# Fitting a nanobody to the PDZ domain of CARD14

A surface that mixes greasy side chains with exposed polar groups poses a double problem. A binder must cover the former closely while finding partners for any of the latter that it removes from water. Here the surface belongs to the PDZ domain of human caspase recruitment domain-containing protein 14 (CARD14), and the binder is a nanobody. Every structure and binding outcome below comes from computation rather than measurement.

Target sequence: QVTMLAFQGDALLEQISVIGGNLTGIFIHRVTPGSAADQMALRPGTQIVMVDYEASEPLFKAVLEDTTLEEAVGLLRRVDGFCCLSVKVNT

Starting nanobody: QVQLVESGGGLVQAGGSLRLSCAASGYGFRIQNAGWFRQAPGKEREGVAAMNVDVGRALYADSVKGRFTISRDKGKNTVYLQMDSLKPEDTATYYCAARSPDDEVPGYAHWGQGTQVTVSS

Modelled complex:
């Protein structure tokens, strides 16, 4: 089951770290306590399936289910300002 | 059970204004974080604005900055979206989403059914 959240995505990779890749999916490894990500209840093990943000270009969506870890980190590093994540909330 | 009910949508000419409301109900439920999302036919749902209700901090997608204002009334457990200077590209179904301190899932656990906003040229 997928849900969405919107939050301040500035310096997103200071708020979260990720693991996975290579057709396994991208999962949160750590969440910085007190960050916007923490306040929205992102936790280790939460899967990020899509990130949706505005950069210097028009709206950009990045689907992370089939990326390498390096590709996912590169995409997440681009996040600036208001962002939306689509996350999987399986138990 | 928690219910979010949006209201205030409708048909408006370009340049006009609408105010959306999202009232939360449910014993013991208090909005901690809320967001407004929209979805136009054939497009994916996108975030519009978000608010940390406890602090009053608002965030906006660049496409609506300066035109839309998210606000809250903590006493009524309600959030609002004031939409000014509306454009045809704002046409969409608008959804309210919310979470409480007691929700265990990431992000927004509760979503409204949506209210239609149509902006004609």
């Amino acid at each position: 089951q997928v849900t969405m959240l919107a939050f301040q995505g500035d310096a997103l990779l200071e708020q979260i770290s990720v693991i996975g890749g290579n057709l396994t999916g991208i999962f949160i490894h750590r969440v910085t306590p007190g960050s916007a990500a923490d306040q929205m209840a992102l936790r280790p093990g939460t899967q990020i399936v899509m990130v949706d943000y505005e950069a210097s270009e028009p709206l950009f969506k990045a689907v992370l289910e089939d990326t390498t870890l390096e590709e996912a980190v590169g995409l997440l590093r681009r996040v600036d300002g208001f962002c939306c994540l689509s996350v999987k909330v399986n138990t | 059970q928690v219910q979010l009910v949006e209201s205030g949508g409708g048909l408006v000419q370009a340049g006009g204004s609408l105010r959306l409301s999202c009232a939360a109900s449910g014993y013991g439920f208090r909005i901690q974080n809320a967001g407004w999302f929209r979805q136009a036919p054939g497009k994916e749902r996108e975030g519009v604005a978000a608010m940390n209700v406890d602090v009053g901090r608002a965030l906006y997608a660049d496409s609506v900055k300066g035109r839309f204002t998210i606000s809250r009334d903590k006493g009524k457990n309600t959030v609002y979206l004031q939409m000014d200077s509306l454009k045809p590209e704002d046409t969409a179904t608008y959804y309210c989403a919310a979470r409480s301190p007691d929700d265990e899932v990431p992000g927004y656990a509760h979503w409204g059914q949506g209210t239609q906003v149509t902006v004609s040229s």

Numbering is sequential along each chain, without an antibody scheme. Residues belong to the nanobody unless identified as the target's.

At the start, framework residues F37, R45 and W111 surround target M4, and E44 forms a salt bridge with target K61. In CDR2, L59 rests against target F7, Q8 and F82. Target M40, on a helix, meets N33 of CDR1 and R99, G107 and Y108 of CDR3. The starting design is the first running best.

## 1. Candidate L59→T/Y108→V

With L59→T/Y108→V, computed binding goes down sharply, and no reliable complex emerges. L59 offers a hydrocarbon surface to target F7 and F82, while Y108 lies against target L5 and M40 and hydrogen-bonds to the backbone of target A6. Both replacements are shorter and β-branched, so both may fall short of these partners.

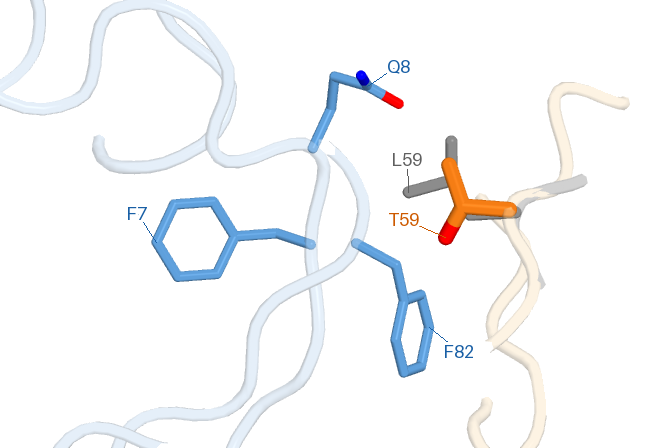
L59→T is laid onto the earlier pose beside target F7, Q8 and F82, with the old side chain gray, the new one orange and target residues blue. These views use one predicted model apiece and draw its polar contacts as dashes; the description keeps to bonds found in a majority of the models.

## 2. Candidate P106→G/Y108→F

P106→G/Y108→F is far inferior by the score. F108 still covers target L5 and M40, and its backbone bonds to target T3 and M4, but the tyrosine's bond to target A6 is gone. G106 gives up proline's contact with target V89 and only grazes its neighbours, while R99 leaves target M40. Glycine may make CDR3 too flexible, although the two effects cannot be separated.

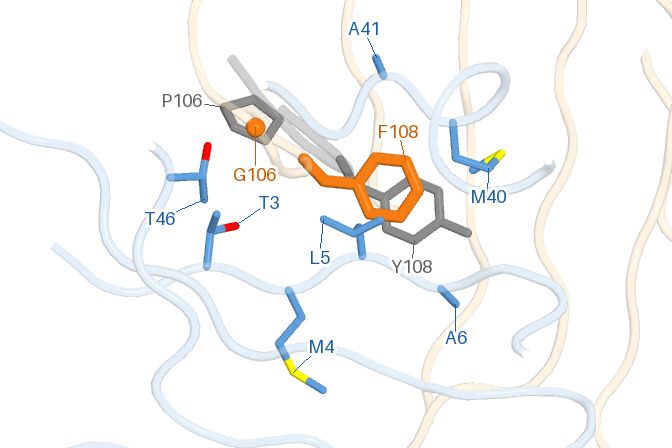
P106→G and Y108→F are shown with target T3, M4, L5, A6, M40, A41 and T46.

## 3. Candidate L59→S/G107→R

The candidate carrying L59→S/G107→R is predicted to bind much more weakly, and its placement is uncertain. Serine removes most of the nonpolar surface facing target F7 and F82. G107 makes a backbone-to-backbone hydrogen bond with target M40, a close approach that may leave no room for arginine.

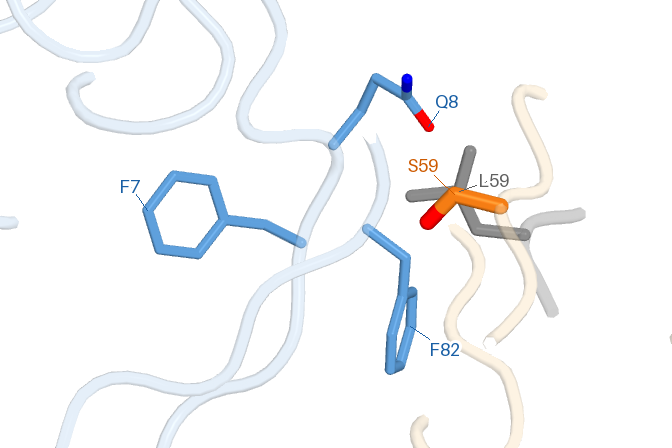
L59→S is shown beside target F7, Q8 and F82.

## 4. Candidate A50→I/R99→W

A50→I/R99→W lowers computed binding steeply, leaving no dependable pose. A50 in CDR2 touches target A6, and R99 leans on target M40. Both mutations add hydrophobic bulk where the surfaces already meet, so crowding is a plausible cause.

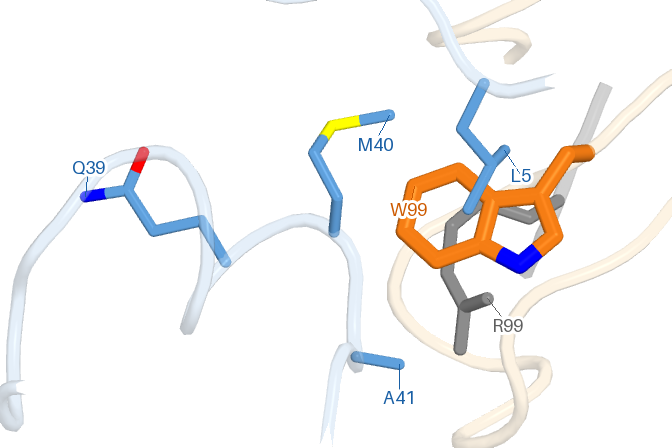
R99→W is shown among target L5, Q39, M40 and A41.

## 5. Candidate R99→K/P106→R

By the score, R99→K/P106→R is greatly inferior, and the model cannot settle on a complex. Lysine keeps the charge at 99 but lacks the flat guanidinium group. Arginine at 106 replaces a compact ring that touches target V89 and brings positive charge near target R43, which may repel it.

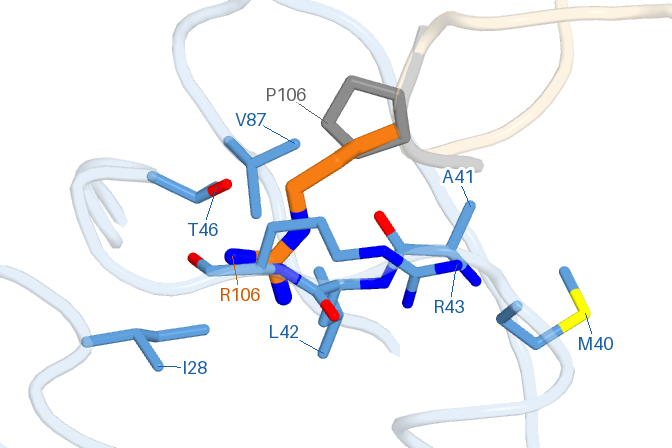
P106→R is laid onto the earlier pose near target M40, A41, L42, R43, T46 and V87.

## 6. Candidate G107→L/Y108→I

After G107→L/Y108→I, predicted binding is far weaker and no trustworthy arrangement appears. Leucine adds a side chain where the backbone bonds to target M40. Isoleucine stays hydrophobic but loses the broad ring that spans target L5 and M40, suggesting that greasiness may not make up for shape.

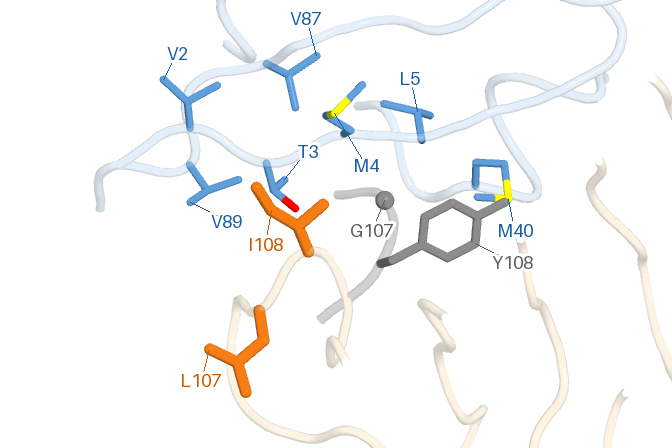
G107→L and Y108→I are laid onto the earlier pose near target T3, M4, L5, M40 and V89.

## 7. Candidate L59→V/Y108→K

Computed binding drops heavily with L59→V/Y108→K, and the docking is unresolved. Valine has less reach than leucine toward target F7 and F82. Lysine would put a charge against target L5 and M40, which cannot compensate it for lost water.

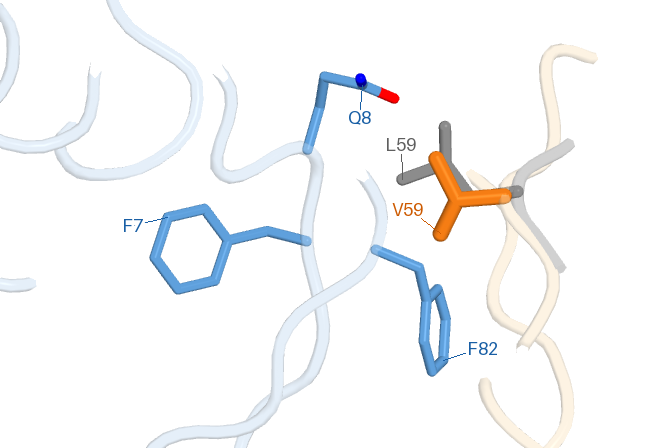
L59→V is laid onto the earlier pose beside target F7, Q8 and F82.

## 8. Candidate L59→M/Y108→E

L59→M/Y108→E proves far inferior by the score, with no credible pose. Methionine is a mild substitute for leucine against target F7 and F82. The carboxylate facing target L5 and M40 is therefore the likelier culprit, though this remains an inference.

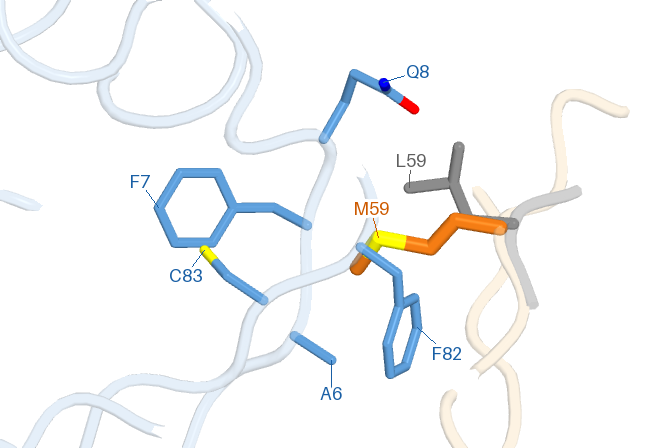
L59→M is laid onto the earlier pose near target A6, F7, Q8, F82 and C83.

## 9. Candidate R99→H/P106→V

With R99→H/P106→V, the nanobody is predicted to bind much more weakly. Its pose shifts: H99 merely brushes target A41, where arginine lay against target M40, and G107 loses its backbone bond to that methionine. V106 moves from target V89 to the target loop at L42, R43 and T46, but its side chain cannot hydrogen-bond there.

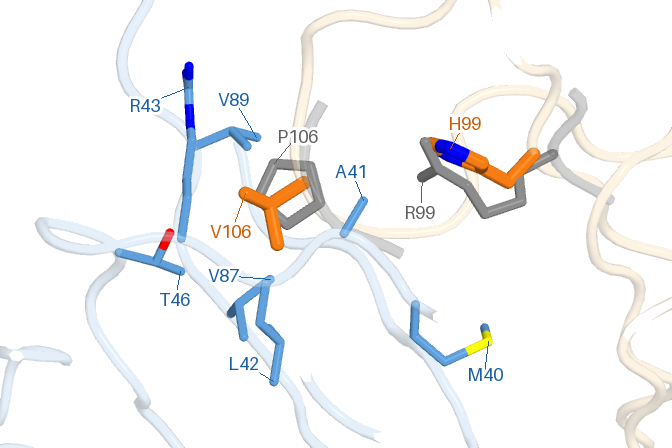
R99→H and P106→V are shown with target M40, A41, L42, R43, T46 and V89.

## 10. Candidate R99→S/P106→H

R99→S/P106→H sends computed binding down, though less steeply than the preceding candidates. S99 has no lasting target contact, and the bond from G107 to target M40 disappears. H106 lies against target R43 and hydrogen-bonds to target T46, while N52 and S63 gain bonds to target Q39 and E54, respectively. These polar gains apparently do not cover the losses.

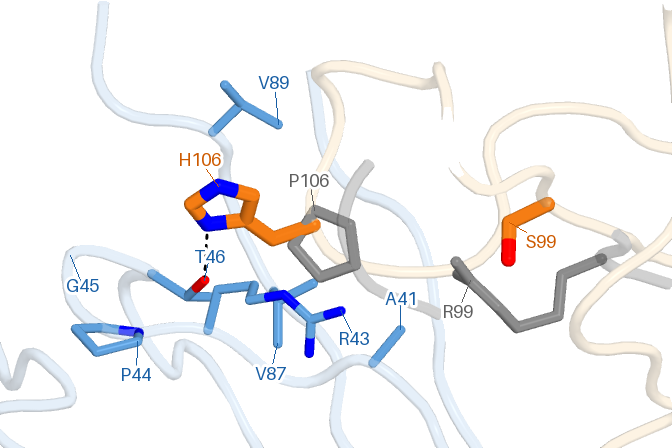
R99→S and P106→H are shown with target A41, R43, P44, G45, T46 and V89.

## 11. Candidate N33→A/R99→N

For N33→A/R99→N, the prediction is much weaker binding with no well-defined complex. Both original residues touch target M40, and both replacements are shorter, which probably leaves the methionine less enclosed.

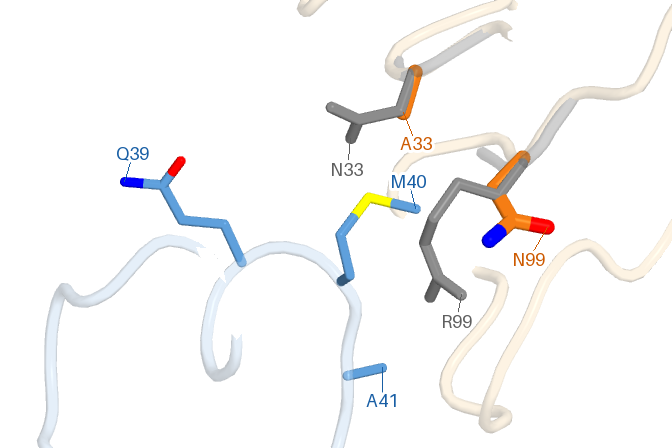
N33→A and R99→N are laid onto the earlier pose beside target Q39, M40 and A41.

## 12. Candidate P106→T/G107→Q

The score places P106→T/G107→Q far below the running best, and the binding mode is undetermined. Threonine removes the proline ring that touches target V89, and glutamine adds bulk at the backbone contact with target M40. Either could disturb CDR3. The running best is still the starting design.

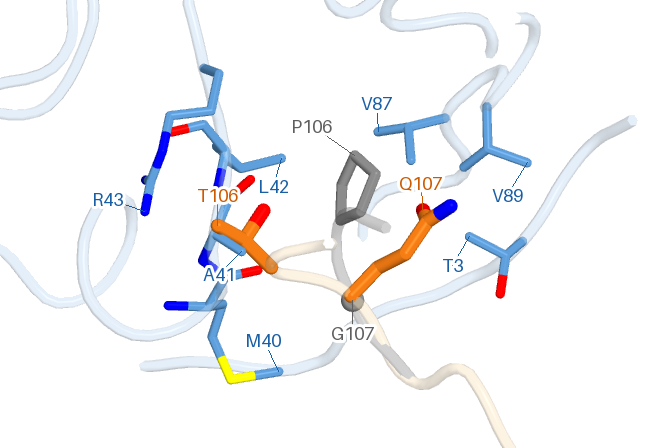
P106→T and G107→Q are laid onto the earlier pose near target T3, M40, A41, L42, R43 and V89.

## 13. Candidate V105→D/P106→S

V105→D/P106→S is predicted to bind more tightly and becomes the running best. D105 keeps valine's contact with target V89. S106 leaves that residue to nestle against target L42 and T46, hydrogen-bonding to T46 and to the backbone of target A41 and R43. Unlike proline, serine has both a backbone NH and a hydroxyl to offer this loop.

The backbone of E104 also bonds to target R43, and R57 bonds to target Q39. In exchange, R99 and G107 lose their contacts with target M40, Y108 loses its bond to target A6, and R99 sits near the like charge of target R43. The new network seems to outweigh these costs, but the credit belongs to the pair of mutations.

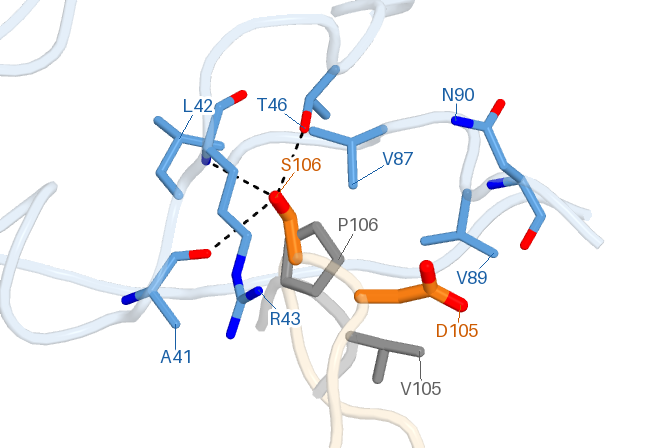
V105→D and P106→S are shown with target A41, L42, R43, T46, V89 and N90.

## 14. Candidate R57→A/L59→Y

Computed binding goes up with R57→A/L59→Y, and both mutations join the running best. A57 gives up arginine's hydrogen bond to target Q39 and scarcely reaches it. Y59 keeps leucine's contacts with target F7, Q8 and F82 and extends to target A36 and M40. Its ring thus bridges strands and helix, a plausible source of the gain, although the two mutations are not tested apart. Elsewhere, S63 bonds to target E54 and D105 to the backbone of target N90.

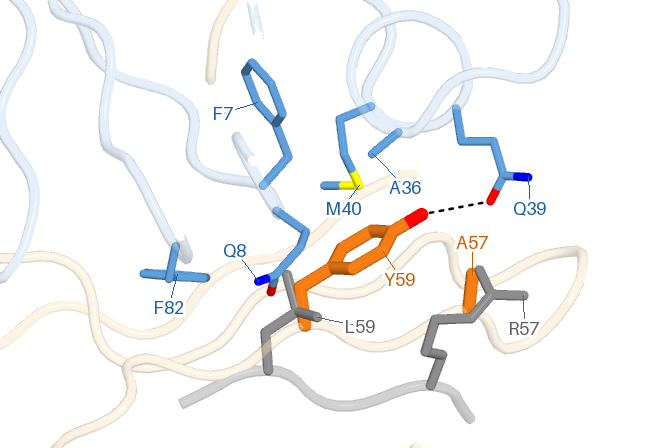
R57→A and L59→Y are shown with target F7, Q8, A36, Q39, M40 and F82.

## 15. Candidate Y59→S/S106→Q

Y59→S/S106→Q is inferior by the score. S59 still touches target Q8 and F82 but misses target F7, A36 and M40, and Y108 also slips off M40. Q106 keeps the bonds to target R43 and T46 while losing those contacts that serine makes with target A41 and L42. Both patches appear to fit less well, so the running best stands.

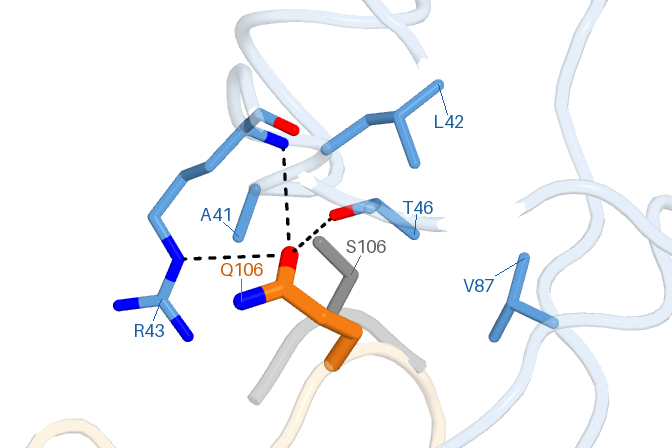
S106→Q is shown beside target A41, L42, R43, T46 and V87.

## 16. Candidate A57→Y/S106→E

With A57→Y/S106→E, computed binding falls a long way, and neither mutation is kept. Y57 now rests on target Q39, and E106 forms a salt bridge with target R43 while still bonding to target T46. However, serine's bonds to the backbone of target A41 and R43 vanish, as do N33's bond to target Q39 and R99's contact with target A41. An exposed salt bridge may be a poor trade for these, but the contacts do not fully explain so large a drop.

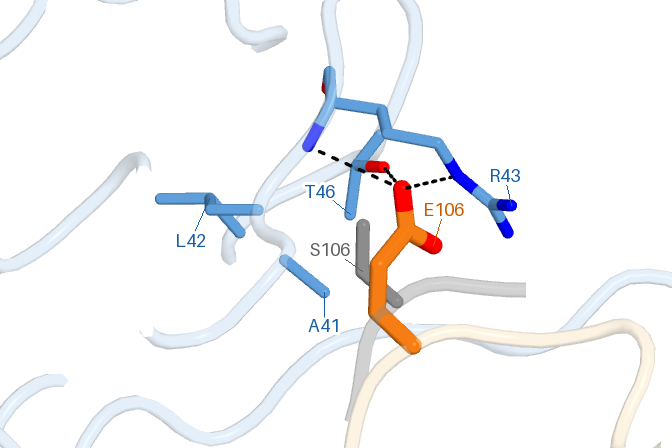
S106→E is shown beside target A41, L42, R43 and T46.

## 17. Candidate D105→N/Y108→F

D105→N/Y108→F is superior by the score and becomes the running best. N105, like aspartate, touches target V89 and bonds to the backbone of target N90. F108 keeps the backbone bonds to target T3 and M4 and the contacts with target L5 and M40, though it no longer leans on M4.

So little changes that the contacts do not explain the gain. Shedding a charge and a hydroxyl that no longer bonds to target A6 may make burial cheaper. Y108→F also appears in candidate 2 with the opposite outcome, so its companion mutation or surrounding sequence evidently matters.

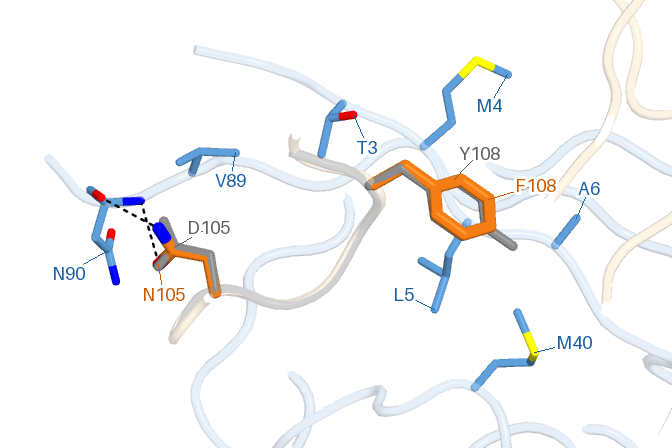
D105→N and Y108→F are shown with target T3, M4, L5, A6, M40, V89 and N90.

## What this target wants from a binder

The best design overall is candidate 17, which differs from the start by R57→A/L59→Y/V105→N/P106→S/Y108→F. It is predicted to bind far more tightly than the starting design, with a confidently modelled interface.

Final nanobody: QVQLVESGGGLVQAGGSLRLSCAASGYGFRIQNAGWFRQAPGKEREGVAAMNVDVGAAYYADSVKGRFTISRDKGKNTVYLQMDSLKPEDTATYYCAARSPDDENSGFAHWGQGTQVTVSS

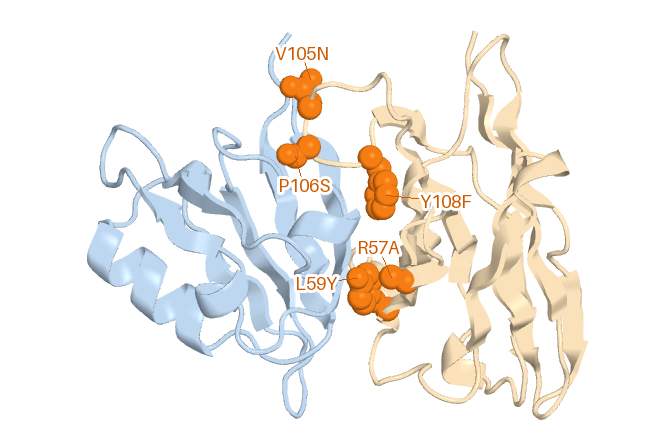
The final complex shows the target in pale blue, the nanobody in pale orange and the side chains that differ from the start as orange spheres.

The predictions favor aromatic rings around target M40: tyrosine at 59, reaching from target F7 and F82 to the helix, and phenylalanine or tyrosine at 108, covering target L5 while its backbone pairs with target T3 and M4. At 106 they favor a small polar residue, serine, that can bond to both target T46 and the neighbouring loop backbone. Neutral asparagine at 105 and alanine at 57 accompany these. The unchanged framework contributes F37 and W111 against target M4, and E44 opposite target K61.

The predictions disfavor candidates with charged or nonaromatic residues at 108, small residues at 59, or long side chains at 106, even ones that form a salt bridge. Every candidate that replaces R99 or G107 also fares worse, so both are best retained. Because all mutations come in pairs, these preferences describe combinations more securely than single residues.